# Editing a minibinder against a lamprey variable lymphocyte receptor

A tyrosine on a short β-strand marks the middle of the binding site, flanked by leucines and, farther out, by aspartates. The target is a variable lymphocyte receptor B cassette from the sea lamprey, Petromyzon marinus, and the binder is a 67-residue miniprotein.

Target sequence: NEVDCQSKGLQAVPPGIPVDTAMLRLDFNKFKSLDATAFEDLGSVTYLGLESAGIESLSEGVFDHFPNLQSLWLNRNVLATLPLGVFDRLTQLDKLYLGTNQITSLPTTVFDRLTQLDKLYLGTNQITSLPT

Starting binder: MTKEEVLEAAKKLFFEIYRRVFAKKVKGPILTARAVEKNGVVYVELELRRPGESEPFLKMPLRYPLN

The two are predicted to dock like this:
């Protein structure tokens, strides 16, 4: 079950995504910011694509809607920071792609809950400092 | 921060992520450094791979432009 909303010029996540969606593709859009209200609870989603989606900021809780997420693609956005705890509910996450953003620092604990993580890509960022 | 201090901070973060997330479950990781060009700037990207795998499990930039 796939919902494909790639390259639609979207500025907001569409409502009414079926609850049995397994793959949600929102790549190549214009979201700018996504907060905890951006998504409905989508317990079946295992793949969330947000590559090149114009994202400048994320709020804590934004991904809490995806408890079974395995792959999260956030590469090629314009993120500068990540909220503490933003990934904490993604305990099934296997692959996390954050390359080609503008991240300059990370909380040291931001990935600690990702015990199933197999791949973490942060290439092509601007990490220049250690978080406290 | 000097360029050297920035490089050292990035290395520390890279290895801290490895230690916190991967060290208990990865045996014998292989460290490589890759030159990467973006917008005409060449910098070094650190990678860790599992033995026998071509794709790294951890990639992170060293924000130290060569020119």
């Amino acid at each position: 079950n796939e919902v494909d909303c790639q390259s639609k010029g979207l500025q907001a996540v569409p409502p009414g995504i079926p609850v049995d969606t397994a793959m949600l593709r929102l790549d190549f859009n214009k979201f700018k910011s996504l907060d905890a209200t951006a998504f409905e609870d989508l317990g079946s989603v295992t793949y969330l694509g947000l590559e090149s989606a114009g994202i400048e900021s994320l709020s804590e809780g934004v991904f809490d809607h995806f408890p079974n997420l395995q792959s999260l693609w956030l590469n090629r956005n314009v993120l500068a920071t990540l909220p503490l705890g933003v990934f904490d509910r993604l305990t099934q996450l296997d692959k996390l792609y954050l390359g080609t953003n503008q991240i300059t620092s990370l909380p040291t604990t931001v990935f600690d809950r990702l015990t199933q993580l197999d791949k973490l890509y942060l290439g092509t960022n601007q990490i220049t400092s250690l978080p406290t | 921060m000097t360029k050297e201090e920035v490089l050292e901070a990035a290395k520390k973060l890279f290895f801290e992520i490895y230690r916190r997330v991967f060290a208990k479950k990865v045996k014998g990781p292989i460290l490589t450094a890759r030159a990467v060009e973006k917008n005409g700037v060449v910098y070094v990207e650190l990678e860790l791979r599992r033995p026998g795998e071509s794709e790294p499990f951890l990639k992170m930039p060293l924000r130290y432009p060569l020119n």

All structures and effects on binding described here are computed, not measured. Residues numbered above 100 belong to the target, and the others to the binder. Each variant is made from the template, the best design up to that point.

In the starting model, binder strand 3 pairs with the target backbone at Leu120 and Leu122, on either side of the central Tyr121. Binder helix 1 covers Phe111, Leu117, Ile127 and Leu130, while Arg20 and Arg50 form salt bridges with target Asp112 and Asp118, respectively.

## 1. V21H, K25L, K59F

With V21H, K25L and K59F, the design ranks worse. In the template, Val21 rests against target Phe111 and Leu117, Lys25 hydrogen-bonds to the backbone of Thr115 and Leu117, and Lys59 lies on Tyr121. The variant cannot be placed reliably, but polar histidine may suit the hydrophobic patch poorly, and a leucine side chain offers no hydrogen bonds.

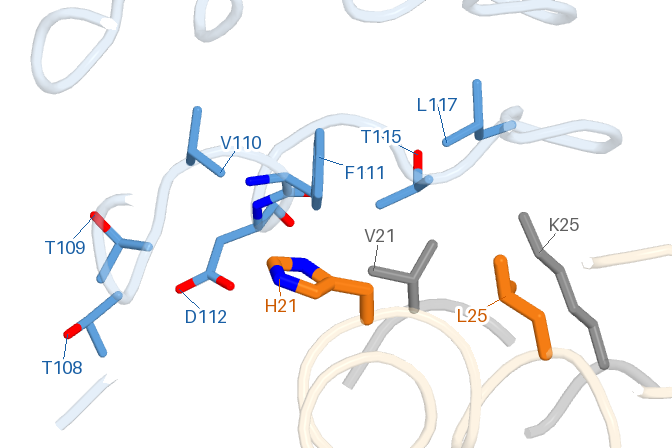
V21H and K25L near Phe111, Thr115 and Leu117, with old side chains gray, new ones orange and target residues blue. Throughout, dashed lines are the polar contacts of just the one model drawn; the text counts only contacts that most of the models share.

## 2. E55W, M60K

E55W and M60K are predicted to diminish binding sharply. Loop residue Glu55 only grazes the target, whereas Met60 on strand 3 meets Leu122. The new contacts are uncertain; a charge against that leucine is a plausible cost, though the tryptophan may contribute.

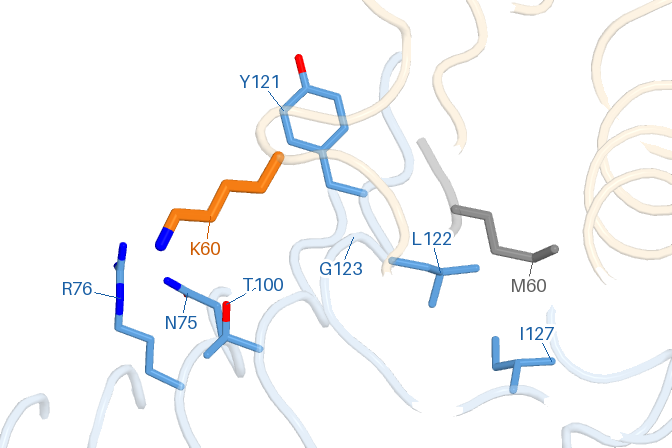
M60K, overlaid on the template's pose, near target Tyr121, Leu122 and Ile127.

## 3. R50F, L58I, R63Y

The calculation strongly disfavors R50F, L58I and R63Y together. Beforehand, Arg50 pairs with target Asp118, Leu58 touches Leu120, and Arg63 sits at the fringe. No dependable complex emerges, but phenylalanine cannot form the salt bridge, which may explain part of the drop.

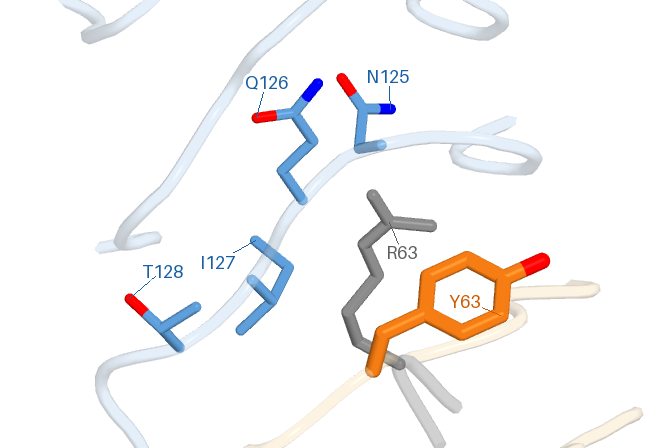
R63Y beside target Asn125, Gln126 and Ile127.

## 4. R20T, K59L

The modelled interaction gets weaker with R20T and K59L. Threonine lacks the charge and reach that let Arg20 engage target Asp112, and leucine changes the side chain lying on Tyr121. With the new arrangement in doubt, either could be responsible.

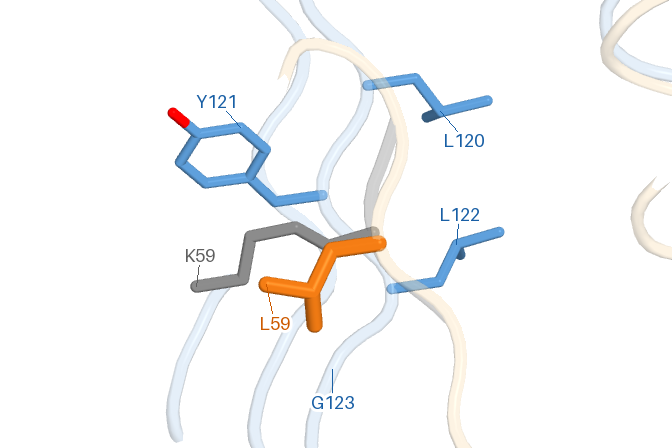
K59L opposite target Leu120, Tyr121 and Leu122.

## 5. R20T, R50F, F57M

Combining R20T, R50F and F57M ranks far worse. Phe57 bonds to target Leu120 through its backbone, which methionine could also do. Losing the partners of both Asp112 and Asp118 seems the likelier cause, although no trustworthy structure supports this.

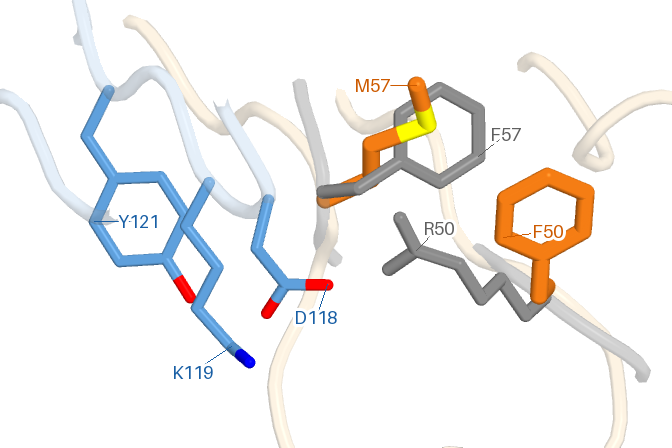
F57M and R50F, superposed on the template's pose, near target Asp118, Lys119 and Tyr121.

## 6. V6M, F57L, L58W

V6M, F57L and L58W are heavily disfavored by the calculation. Val6 on helix 1 touches target Thr128, while Phe57 and Leu58 meet Leu120. Tryptophan may be too bulky beside the paired strands, but the binder's position is too uncertain to tell.

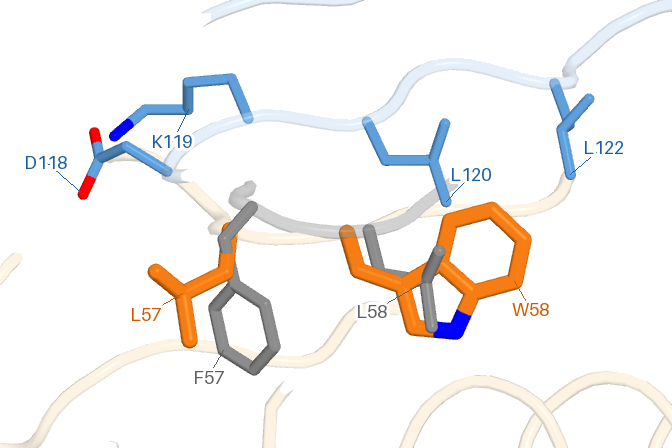
F57L and L58W beside target Lys119, Leu120 and Leu122.

## 7. F22L, P56Q, R63Y

Predicted binding diminishes with F22L, P56Q and R63Y. Template Phe22 covers target Leu117 and Leu120, and Pro56 sits against Tyr121. The variant has no settled placement; a smaller side chain at 22 and a more flexible loop at 56 might both loosen the fit.

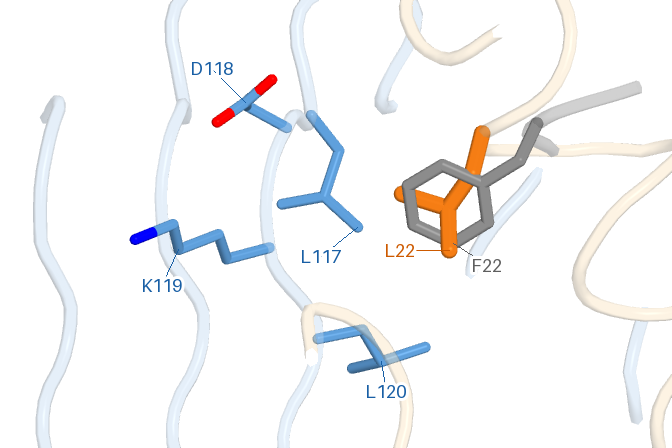
F22L facing target Leu117 and Leu120.

## 8. V21I, E45S, P56Y

V21I, E45S and P56Y are predicted to boost binding greatly. Ile21 keeps valine's contacts with target Phe111 and Leu117. Tyr56 lies against Lys119 and Tyr121, giving up proline's backbone hydrogen bond, and position 45 on strand 2 has no consistent target contact before or after. Elsewhere, Lys12 gains Pro131 and Thr132, Ile17 gains Thr108, and Leu13 leaves Leu130, suggesting that helix 1 settles differently. No single edit can be credited, and all three enter the template.

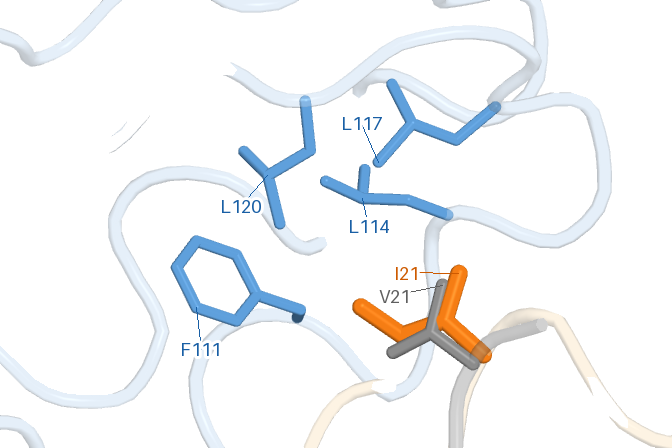
V21I among target Phe111, Leu114, Leu117 and Leu120.

## 9. L13V, R20Q, F22Y

The modelled interaction becomes much weaker with L13V, R20Q and F22Y, all on helix 1. Only the old contacts are reliable. They suggest that valine may fall short of target Ile127 and Pro131, that glutamine forfeits the Asp112 salt bridge, and that tyrosine brings a hydroxyl close to Leu117 and Leu120.

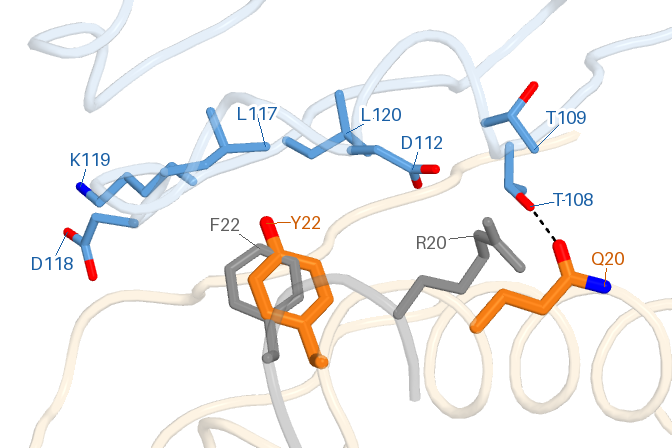
F22Y and R20Q with target Asp112, Leu117 and Leu120.

## 10. K12Y, E16L, F22H

A variant carrying K12Y, E16L and F22H ranks far worse. In the template, Lys12 hydrogen-bonds to the backbone of target Thr132, and Glu16 to Thr108. The new geometry is unresolved, but these bonds are probably at risk, and histidine is a more polar cover for Leu117 and Leu120 than Phe22.

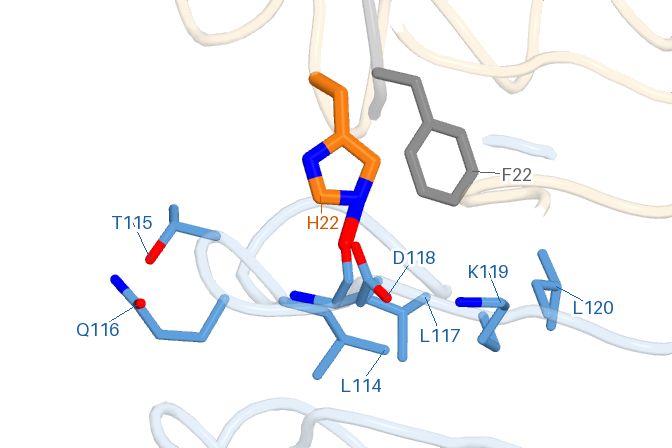
F22H near target Leu117, Asp118 and Leu120.

## 11. E16K, P61E, R63N

E16K, P61E and R63N leave predicted binding about the same. Glu61 adds hydrogen bonds to target Tyr121 and Thr124 and backbone pairing with Leu122 and Asn125, and Asn63 also pairs with Asn125. However, Lys16 loses the bond to Thr108, and Lys12 its bond to Thr132. Gains on the strand may offset losses on the helix. The template is unchanged.

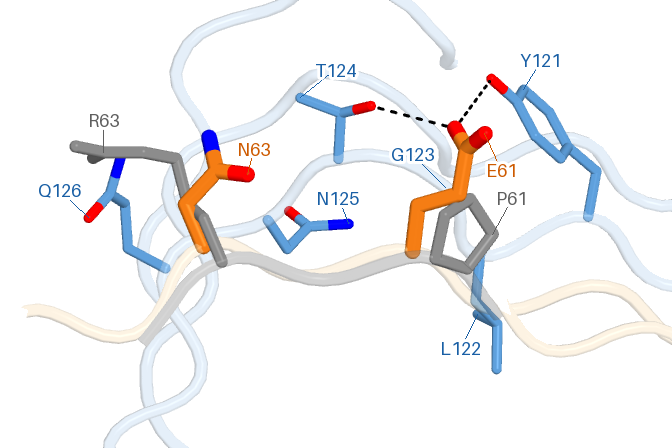
P61E and R63N along target Tyr121 through Gln126.

## 12. F22N, K59L, M60Y

F22N, K59L and M60Y greatly weaken the modelled interaction. No clear binding mode remains. Asparagine is small and polar for the leucine patch under Phe22, and a rigid tyrosine may fit against target Leu122 less easily than flexible Met60.

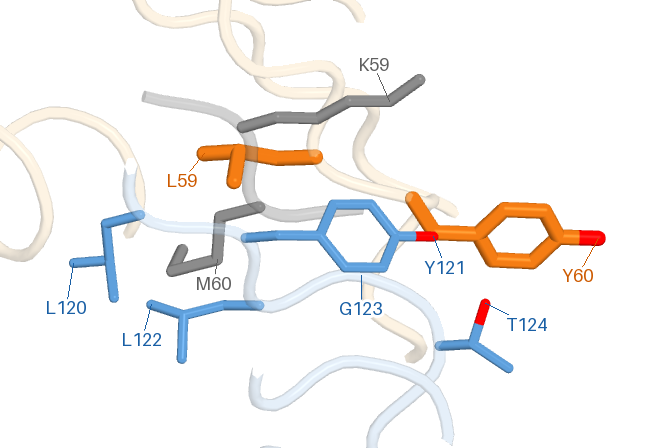
K59L and M60Y opposite target Tyr121, Leu122 and Gly123.

## 13. A10R, R50Q, L62Q

Together, A10R, R50Q and L62Q are strongly disfavored by the calculation. Template Arg50 holds target Asp118 by both side chain and backbone, while Ala10 and Leu62 brush Leu130. Removing that charge pair and adding polar groups near a leucine could both hurt, though the variant's contacts cannot be assigned.

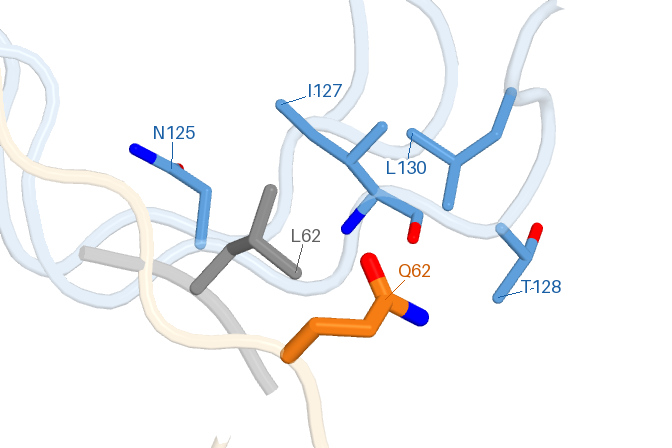
L62Q, placed on the template's pose, near target Asn125, Ile127 and Leu130.

## 14. V6E, A9E, F22A

Predicted binding falls steeply with V6E, A9E and F22A. Ala9 rests on target Leu130 and Val6 skims it, so the glutamates would bring charge to a nonpolar surface. Alanine also removes the ring covering Leu117 and Leu120. Both explanations are inferences, as the variant lacks a convincing placement.

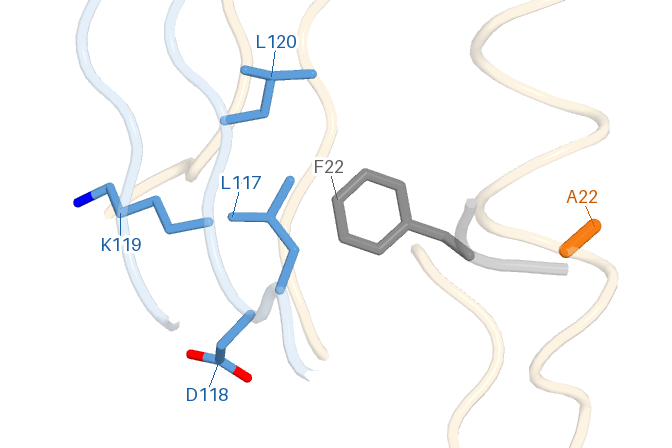
F22A, overlaid on the template's pose, facing target Leu117 and Leu120.

## 15. K59Y, P61S

The calculation favors K59Y with P61S. Tyr59 retains the backbone pairing with target Leu120 and Leu122 and reaches Gly123 as well as Tyr121. Ser61 gives up proline's packing but adds a hydrogen bond to the Thr124 backbone and extends the pairing to Asn125. Unlike proline, serine has a backbone NH and a hydroxyl, which plausibly suit this strand edge. Both edits are carried forward.

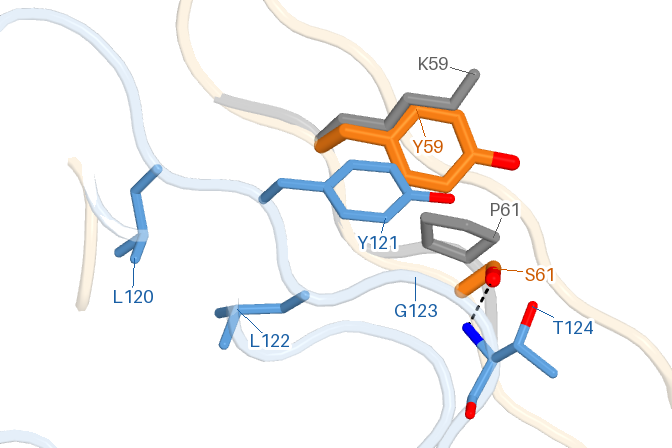
P61S and K59Y along target Tyr121, Gly123 and Thr124.

## 16. A10Y, E16Y, L62R

With A10Y, E16Y and L62R, the design ranks far worse. Arg62 trades leucine's contact with target Ile127 for packing and a hydrogen bond at Gln126. Tyr16 meets Leu130 instead of Thr108, and Tyr10 hardly reaches Ile127. Ala9 and Lys12 lose their hold on Leu130 through Thr132, suggesting that the larger side chains displace the target's tail.

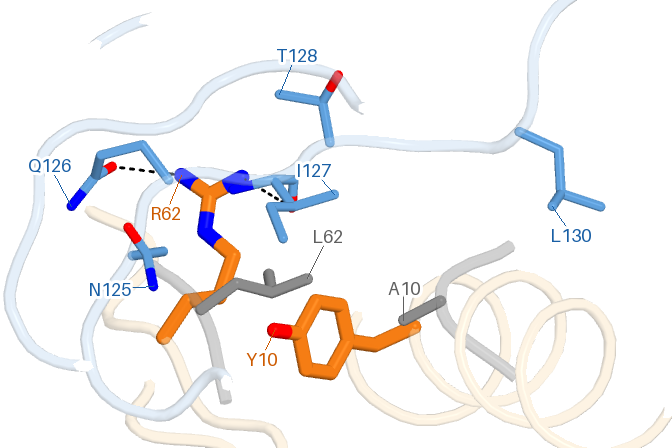
L62R and A10Y near target Gln126, Ile127 and Leu130.

## 17. I21V, Y56P, R63S

The modelled interaction gets stronger with I21V, Y56P and R63S, which all join the template. Pro56 regains its backbone hydrogen bond to target Tyr121 but lacks the Lys119 contact, Val21 keeps Leu117 but not Phe111, and Ser63 remains peripheral. These contacts do not clearly explain the gain. Two of the edits reverse changes from variant 8, so Ile21 and Tyr56 appear dispensable in this background.

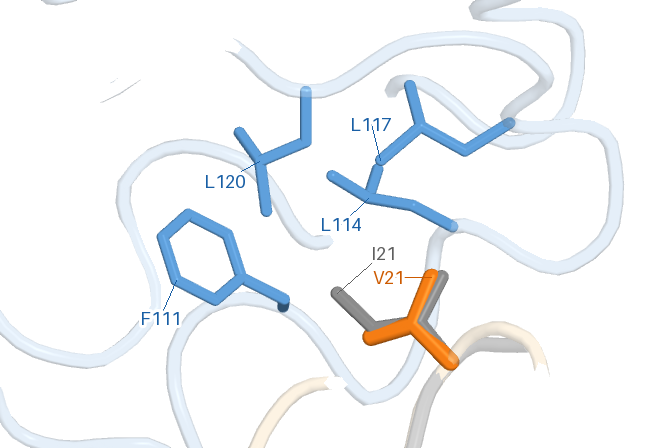
I21V among target Phe111, Leu114, Leu117 and Leu120.

## 18. F22A, S61E, Y64F

F22A, S61E and Y64F are predicted to diminish binding greatly. Glu61 preserves the backbone pairing, and Phe64 still covers target Thr128 and Leu130. Ala22, however, loses Leu117, Asp118 and Leu120, while Arg50 lets go of the Asp118 backbone and Pro56 no longer rests against Tyr121. The missing ring at 22 is the likeliest cause, though it is not tested alone.

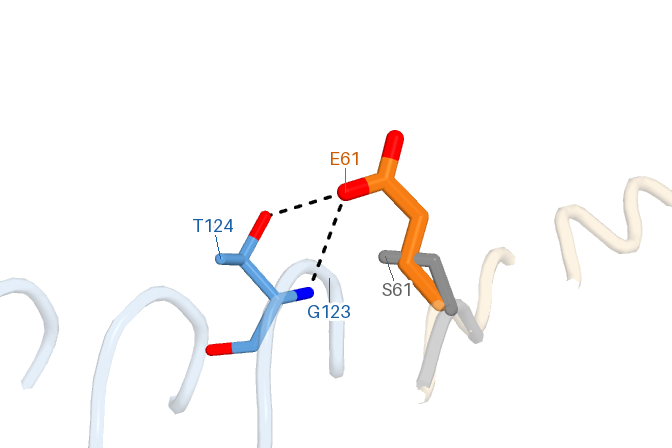
S61E beside target Gly123 and Thr124.

## 19. L13F, Y59K

The pair L13F and Y59K ranks worse. Phe13 keeps target Ile127 and reaches Leu106 and Thr108 but leaves Pro131, and Lys59 loses Gly123. Nearby, Lys12, Ile17 and Leu62 lose contacts with Thr132, Leu106 and Ile127, respectively, so the larger ring may crowd its neighbours.

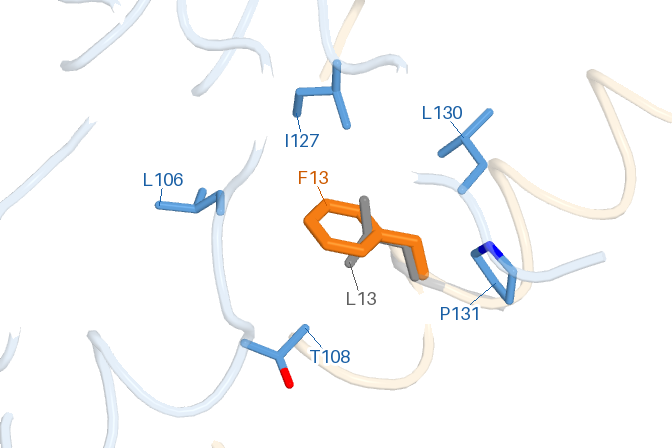
L13F among target Leu106, Thr108, Ile127 and Pro131.

## The resulting design and what the target prefers

The best design is variant 17. It differs from the start by E45S, K59Y, P61S and R63S, ranks far better, and has a confidently predicted interface.

Final binder: MTKEEVLEAAKKLFFEIYRRVFAKKVKGPILTARAVEKNGVVYVSLELRRPGESEPFLYMSLSYPLN

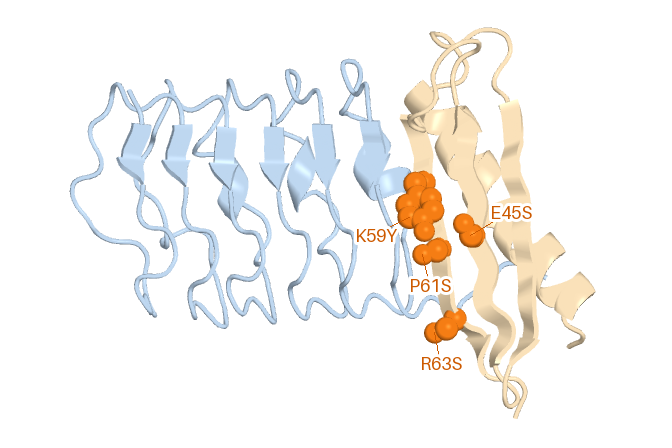
The whole final complex, with the target pale blue, the binder pale orange and side chains that differ from the start as orange spheres.

The predictions favor a binder strand that pairs with the target backbone from Leu120 to Asn125, through positions 57, 59 and 61. Tyrosine at 59, lying over Tyr121, is favored together with serine at 61. Glutamate at 61 also extends the pairing, but neither variant containing it improves on its template, so extra hydrogen bonds do not guarantee a gain.

Beside this strand, the models favor nonpolar cover: Phe22 over target Leu117 and Leu120, valine or isoleucine at 21, Leu58 and Met60 on the central leucines, Leu13 and Leu62 on Ile127, and Ala9 and Tyr64 on Leu130. Around the rim, they retain Arg20 and Arg50 opposite the aspartates, and Lys12 and Lys25 as donors to the target backbone.

The calculations argue against replacing Phe22, removing either of those arginines, putting charge on the hydrophobic surface, or adding bulk at 10, 13 or 58. Every variant combines edits, so these preferences are inferred from groups of changes, with the most repeated support for keeping Phe22 and the salt bridges.